# Mutating a minibinder against a bacterial cyclase

The target is a bacterial cyclase: MATLIVFHDVEDGEHWAKAWKQGPGSRHELFAQIGVTARTFKNPEHPNSVGLILEVPDMERFQSFMATDEVRQAMVEDRLKVETMRMLGEFTP

The starting binder is: SFLNYFKFDGAMPQGKFKTPGEKKKAAKVFSELKKKQANIFKKLAKYFDAKDKYKKNGFLPEEKKKLKEMKKEINKLEAEADKMVKKAM

The predicted pose of the binder on its target:
């Protein structure tokens, strides 16, 4: 089990938020296919700056999943500015 | 691949200090990688748009050929990005 922090800009924060609403076809359901759960975050001062905390049971399975057309199409549909993406792993100082 | 972007961005521990010259080189490679990933995703957007259009047409032979060519270009760019990360690591 790994905890990841992911944040990035999008073209339209409201559009991104709609994709993450709980329910059928949500991004929560997309990632649930590989046991990943997500908490959603936004910067209220910069509504196109968004983020996630991910709980990842299997890092190899997650990495393979992120390379699929299914996920890459979701990132295109959600209008991620992929060049702005940052990721942080959990560590014990 | 997206995996290599993770490793290079420092989402995983790397555990070392860099000299000023090493920091400058790493920042340059990271900047170029970000540009390449942005370009790859622009081409992915075009690929998925074409795929949706061609699906409505029933995937004619010339349309299937075009999708294959677009995907081949995207895969080549991904391979170039992977080489760039490996060389910098």
């Amino acid at each position: 089990m790994a905890t990841l922090i992911v944040f990035h800009d999008v073209e339209d924060g409201e559009h991104w938020a709609k994709a993450w609403k709980q329910g059928p076809g949500s991004r929560h359901e997309l990632f649930a296919q590989i046991g990943v759960t997500a908490r959603t975050f936004k910067n209220p001062e910069h509504p196109n700056s968004v983020g996630l905390i991910l709980e990842v049971p299997d890092m190899e399975r997650f990495q393979s999943f992120m390379a699929t057309d299914e996920v890459r199409q979701a990132m295109v549909e959600d209008r991620l500015k992929v060049e702005t993406m940052r990721m942080l792993g959990e560590f014990t100082p | 691949s997206f995996l290599n972007y993770f490793k290079f961005d420092g989402a995983m521990p790397q555990g070392k200090f860099k000299t000023p010259g090493e920091k400058k080189k790493a920042a340059k490679v990271f900047s170029e990688l970000k540009k390449k990933q942005a370009n790859i995703f622009k081409k992915l957007a075009k690929y998925f748009d074409a795929k949706d259009k061609y699906k409505k047409n029933g995937f004619l032979p010339e349309e299937k050929k075009k999708l294959k060519e677009m995907k081949k270009e995207i895969n080549k760019l991904e391979a170039e990005a992977d080489k760039m990360v490996k060389k910098a690591m």

Every structure here is a computed model, and every binding outcome is a prediction, not a measurement.

## 1. Binder positions 44 and 48

Should I prioritize L to Y at position 44 together with F to N at position 48?

No, predicted binding falls sharply, and the starting design remains the current lead. In its second helix, L44 rests on the target's R72, while F48 covers target residues D69, R72, Q73 and V76. The mutant cannot be placed reliably on the target. A small polar asparagine probably cannot replace that broad ring, although either mutation could be responsible.

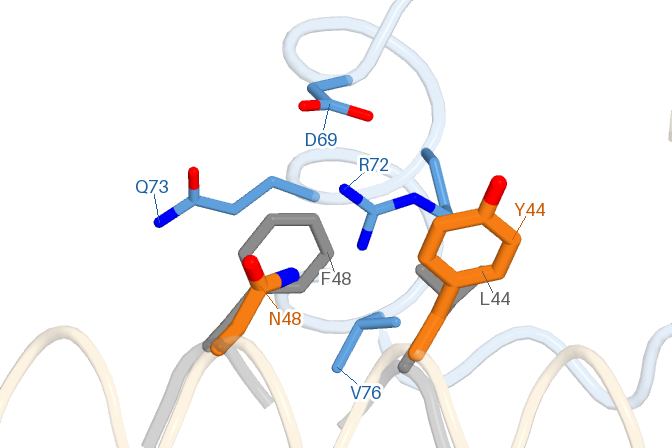
F to N at position 48 and L to Y at position 44, with old side chains gray, new ones orange, and target residues D69, R72, Q73 and V76 blue. Only one of the repeated predictions is pictured each time, with dashes for its possible hydrogen bonds; the text counts only contacts that most of the models share.

## 2. Binder positions 2 and 6

F to L at both positions 2 and 6: good idea or bad idea for binding?

Good idea: predicted affinity rises, and this mutant becomes the current lead. In the first helix, L2 keeps the target's M75 and M85 but gives up M66. L6 lies against the target's M85, R86 and M87, where F6 meets only M87, and binder L3 now reaches M87 too. Leucines may fit this methionine-rich surface better than rigid rings, though the two mutations cannot be credited separately.

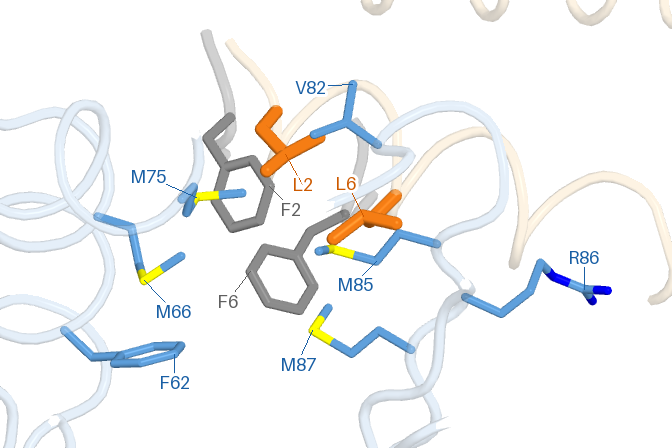
F to L at positions 2 and 6, among target residues including M66, M75, M85, R86 and M87.

## 3. Binder position 34

Is the mutant with K to Q at position 34 expected to keep, gain or lose binding?

It is expected to keep it, so the current lead stays. K34, in the binder's second helix, only grazes the target's E83. Glutamine makes a hydrogen bond to that residue's backbone, which perhaps does little more than replace a bond to water.

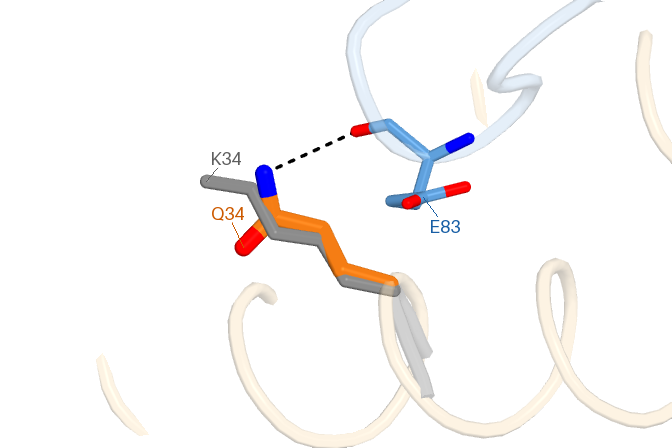
K to Q at position 34, beside the target's E83.

## 4. Binder position 71

Should K to A at position 71 be a priority when I choose binders to make?

No, modeled binding drops steeply, and the lysine stays. From the binder's third helix, K71 forms a salt bridge with the target's D69, despite lying near its positive R72. Alanine makes no lasting contact. Binder L2 also loses target M85, and binder F41 shifts from target R72 toward V76 and L80, suggesting that the bridge helps seat the wider interface.

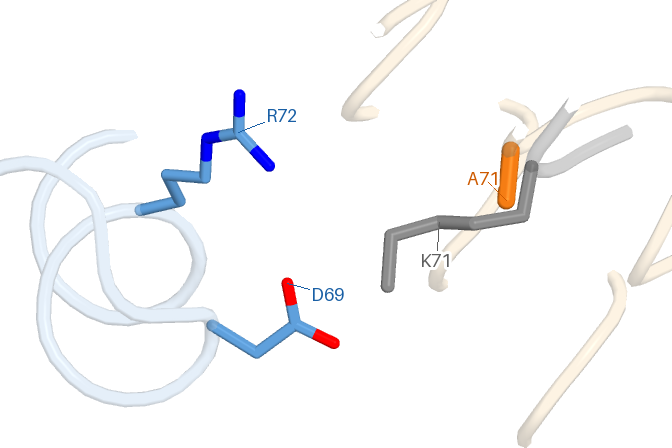
K to A at position 71, with the target's D69 and R72.

## 5. Binder position 34

How about K to N at position 34: good idea or bad?

Bad idea: predicted binding drops, and the mutation is discarded. Asparagine sits against the target's E83, which lysine only brushes, and binder F41 picks up target V76. These added contacts do not explain the loss.

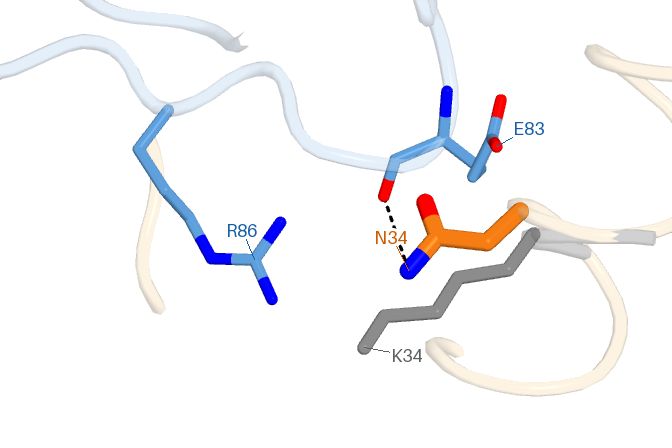
K to N at position 34, with the target's E83 and R86.

## 6. Binder position 71

Would you expect K to R at position 71 to keep, gain or lose binding?

Expect a large loss, which leaves the current lead in place. Arginine retains the positive charge that pairs with the target's D69, yet this mutant has no dependable bound arrangement. With no contacts to inspect, the cause remains open.

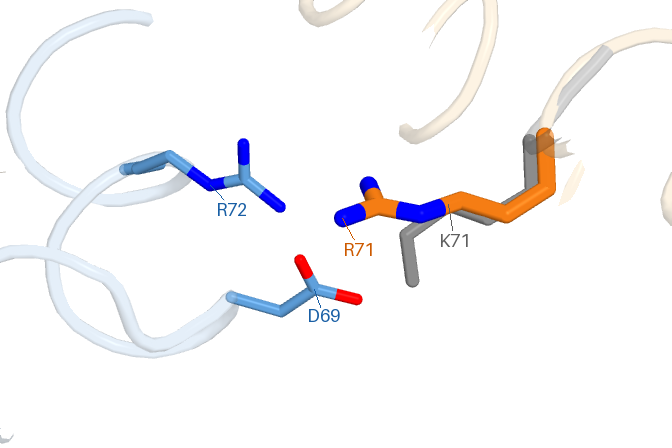
K to R at position 71, laid onto the current lead's pose near the target's D69 and R72.

## 7. Binder positions 9 and 45

Should I prioritize D to L at position 9 with A to M at position 45?

No, pass over this pair; computed binding is far weaker. Binder D9 forms a salt bridge with the target's R86, and binder A45 nestles against its V76. The mutant yields no trustworthy complex. Leucine removes a charge partner and methionine may crowd a tight spot, but their effects cannot be separated.

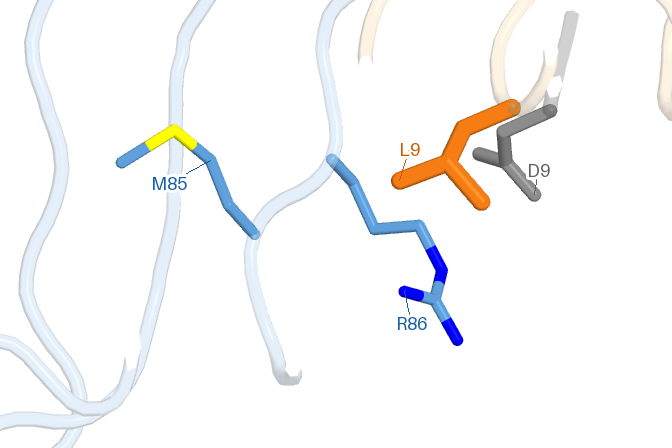
D to L at position 9, with the target's M85 and R86.

## 8. Binder positions 2 and 37

L to M at position 2 plus Q to H at position 37: good idea or bad?

Bad idea: predicted binding falls, so neither is kept. Methionine adds the target's V82 to the M75 and M85 that leucine already touches. Binder position 37 skims V82 as either glutamine or histidine. Nothing in these contacts accounts for the decline or singles out one mutation.

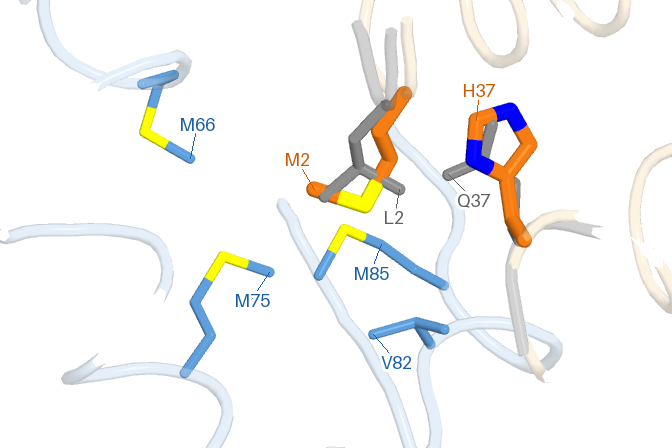
L to M at position 2 and Q to H at position 37, with the target's M66, M75, V82 and M85.

## 9. Binder positions 6 and 71

Will a mutant with L to R at position 6 and K to G at position 71 keep, gain or lose binding?

It is predicted to lose a great deal and is set aside. Its placement is too uncertain to read contacts from. Arginine would put a positive charge where leucine meets the target's M85, R86 and M87, while glycine cannot bridge to target D69 and tends to loosen helices. Either could do the damage.

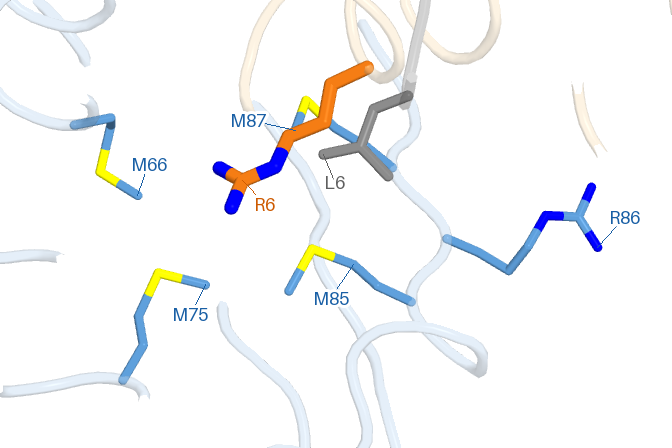
L to R at position 6, with the target's M66, M75, M85, R86 and M87.

## 10. Binder position 9

Does D to A at position 9 deserve priority?

No, predicted binding weakens, and the aspartate stays. Alanine gives up both the packing and the salt bridge with the target's R86. Elsewhere, binder L3 loses target M87 and binder F41 loses target R72. Because this mutation comes alone, it points more directly to the value of that charge pair.

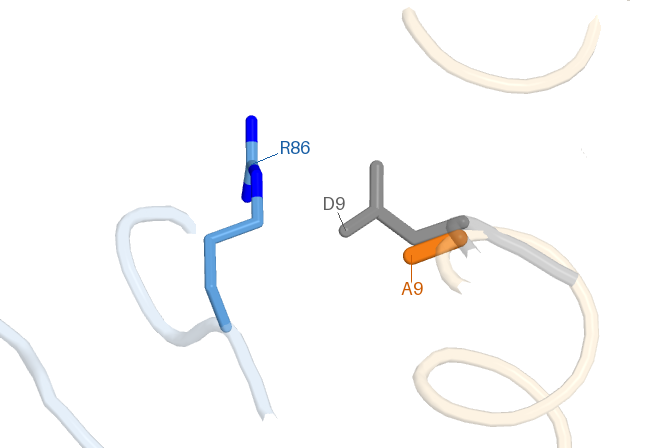
D to A at position 9, beside the target's R86.

## 11. Binder position 10

G to M at position 10: good or bad for binding?

Good: modeled affinity rises, making this mutant the current lead. Glycine has no consistent contact with the target, whereas methionine reaches from the first helix onto the target's M87. The gain plausibly comes from burying more nonpolar surface while preserving the other contacts, and replacing glycine may also steady the helix.

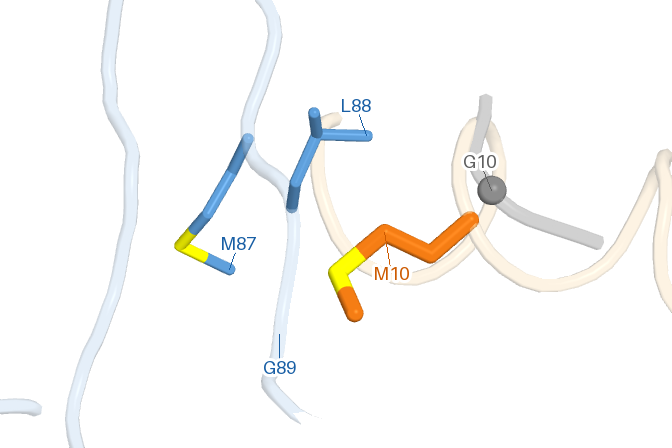
G to M at position 10, with the target's M87, L88 and G89.

## 12. Binder positions 34 and 71

Could you tell me whether K to Q at position 34 with K to R at position 71 keeps, gains or loses binding?

It is predicted to keep it, and the current lead is unchanged. Q34 goes beyond lysine's glancing touch, resting on the target's E83 and hydrogen bonding to its backbone. R71 preserves the salt bridge to target D69. Arginine is therefore tolerated here, unlike in mutant 6. Binder Q34 or M10 might make the difference, but the contacts do not settle it.

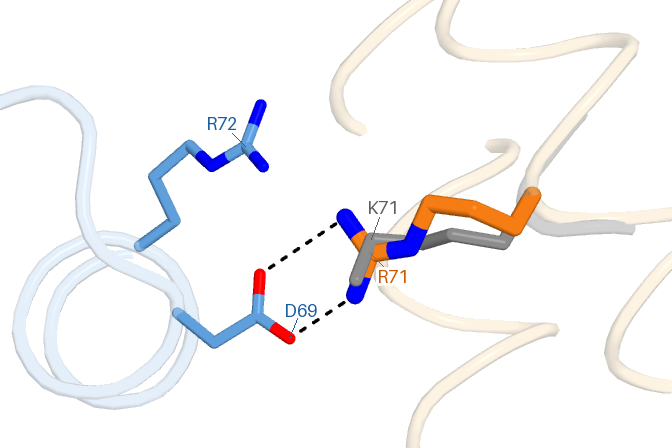
K to R at position 71, with the target's D69 and R72.

## 13. Binder position 41

Should I put F to I at position 41 high on my list?

No, computed binding falls, so phenylalanine stays. From the second helix, its ring spans the target's R72, M75 and V82. Isoleucine holds V82 and adds V76 but loses the other two. The site seems to need the ring's reach as well as its nonpolar character.

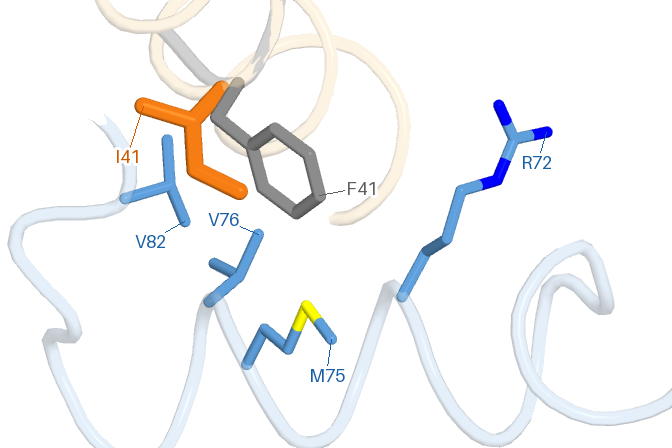
F to I at position 41, with the target's R72, M75, V76 and V82.

## 14. Binder positions 7 and 78

K to M at position 7 and E to D at position 78: good idea or bad?

Neither, really. Predicted binding holds steady, and the pair is not adopted. Binder K7 lightly touches the target's Q63, while methionine settles on its M87. In the third helix, the shorter aspartate loses glutamate's salt bridge to target R72. A gain may offset a loss, or both may matter little.

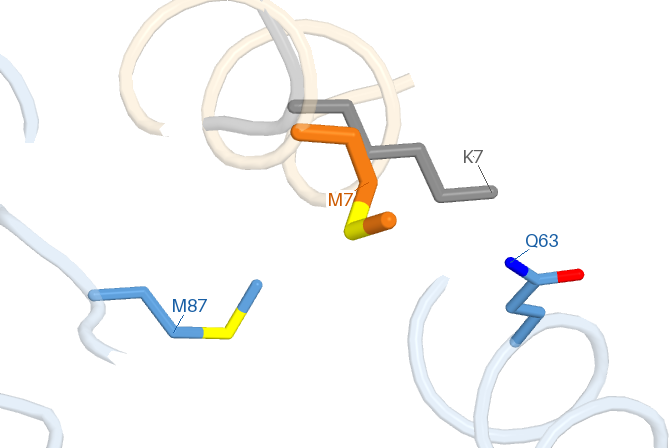
K to M at position 7, with the target's Q63 and M87.

## 15. Binder positions 7 and 71

Is K to L at position 7, combined with K to D at position 71, likely to keep, gain or lose binding?

The prediction is a loss, so both lysines stay. Leucine exchanges a faint contact with the target's Q63 for packing on M87. Aspartate loses the bridge to target D69, while binder F41 and F48 let go of target R72 and V76, respectively. The charge reversal is the likelier culprit, though it is not tested alone.

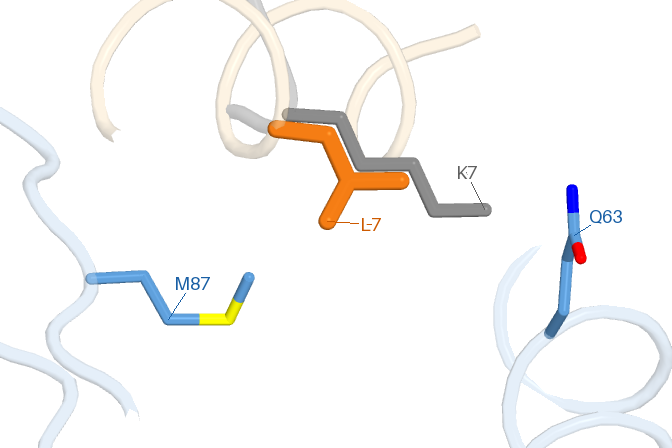
K to L at position 7, with the target's Q63 and M87.

## 16. Binder position 9

Should I prioritize D to R at position 9?

No, predicted binding plunges, and the mutant is dropped. No convincing bound structure emerges. The binder's negative partner for the target's R86 becomes positive, presumably turning attraction into repulsion. That would fit the milder loss with neutral alanine.

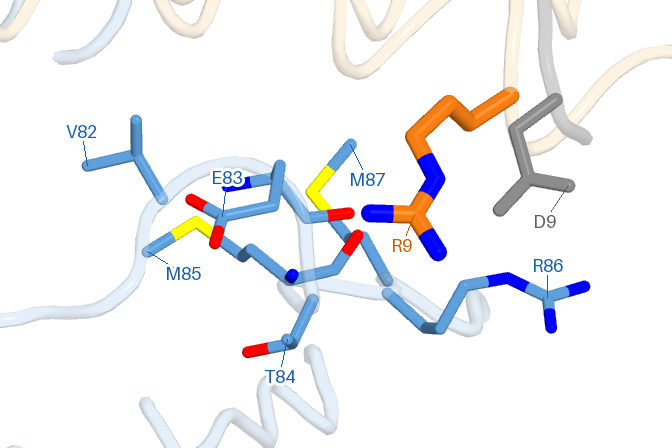
D to R at position 9, laid onto the current lead's pose beside target residues V82 through M87.

## 17. Binder position 5

What about Y to M at position 5: good idea or bad?

Good idea: affinity is predicted to rise, and this becomes the current lead. Tyrosine's hydrogen bond to the backbone of the target's E83 disappears, and methionine only brushes target V82 and M85. However, binder L2 now reaches V82, and binder K34 leans on E83. The slimmer, flexible side chain may help by letting other residues settle closer.

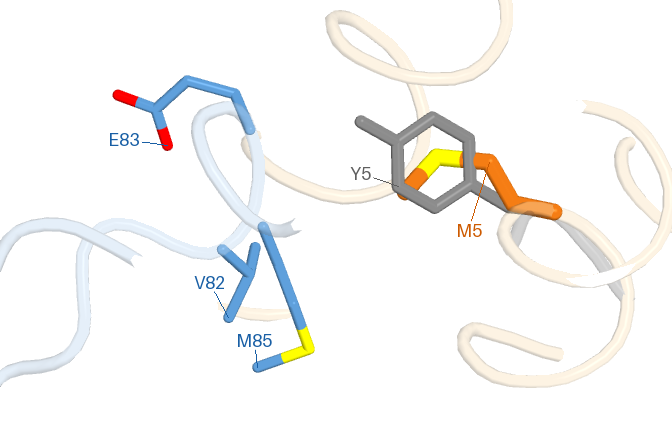
Y to M at position 5, with the target's V82, E83 and M85.

## 18. Binder positions 10 and 44

With M to I at position 10 and L to Y at position 44, should I expect to keep, gain or lose binding?

Expect to lose much of it; neither mutation is carried forward. The two positions still touch the target's M87 and R72, respectively, but the binder shifts, separating its L2 from target V82 and its A45 from target V76. Tyrosine at position 44 also appears in mutant 1, which makes its bulk a suspect, although neither mutant isolates it.

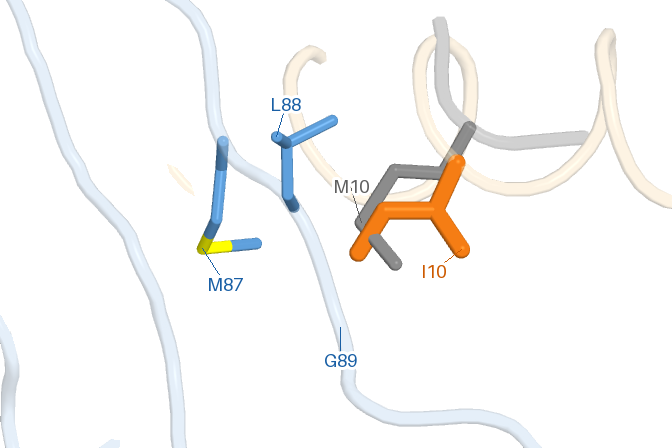
M to I at position 10, with the target's M87, L88 and G89.

## 19. Binder position 3

Is there reason to prioritize L to M at position 3?

No particular reason: modeled binding is about the same, and leucine stays. Methionine retains leucine's contacts with the target's F62, Q63 and M87 and adds M66, while binder L2 loses target V82. The first helix appears to trade one nonpolar contact for another.

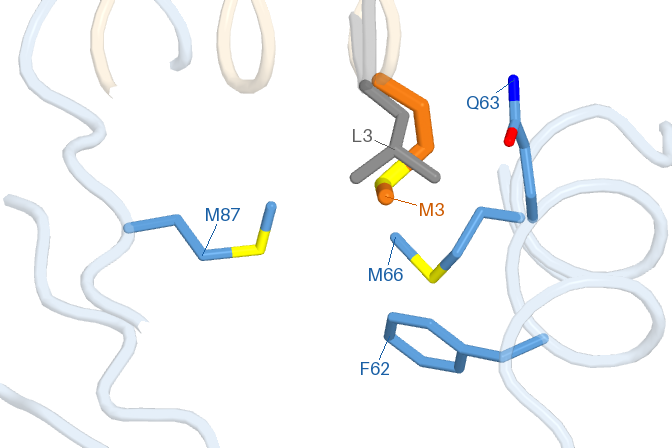
L to M at position 3, with the target's F62, Q63, M66 and M87.

## What this target wants from a binder

The best design overall is mutant 17: SLLNMLKFDMAMPQGKFKTPGEKKKAAKVFSELKKKQANIFKKLAKYFDAKDKYKKNGFLPEEKKKLKEMKKEINKLEAEADKMVKKAM

It carries F to L at positions 2 and 6, Y to M at position 5 and G to M at position 10, all in the first helix. Its interface is modeled with confidence, and its predicted binding is far better than that of the starting design.

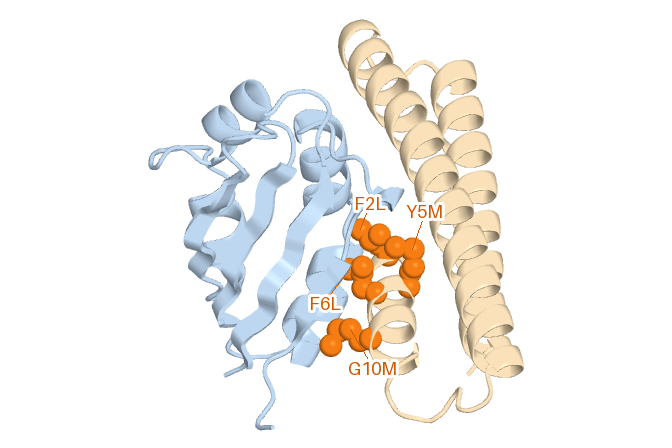
The whole final complex, with the target pale blue, the binder pale orange and the side chains that differ from the start as orange spheres.

The predictions favor leucine and methionine along the binder's first helix. L2, L3, L6 and M10 cover the target's nonpolar surface around M75, M85 and M87, and M5 seems to help indirectly. In the second helix, they favor the ring of F41 over isoleucine. The best design also keeps L44, the small A45 and the aromatic F48 against the target helix bearing R72 and V76, though the evidence for those three comes only from paired mutations.

The models also favor two charge pairs: binder D9 with target R86, and a positive residue at binder position 71, most reliably lysine, with target D69. Avoid neutralizing or reversing either charge, and be wary of tyrosine at position 44, extra bulk at 45 or a charge at 6. An added contact is not enough in itself, since those made by new side chains at binder positions 3 and 34 bring no predicted gain.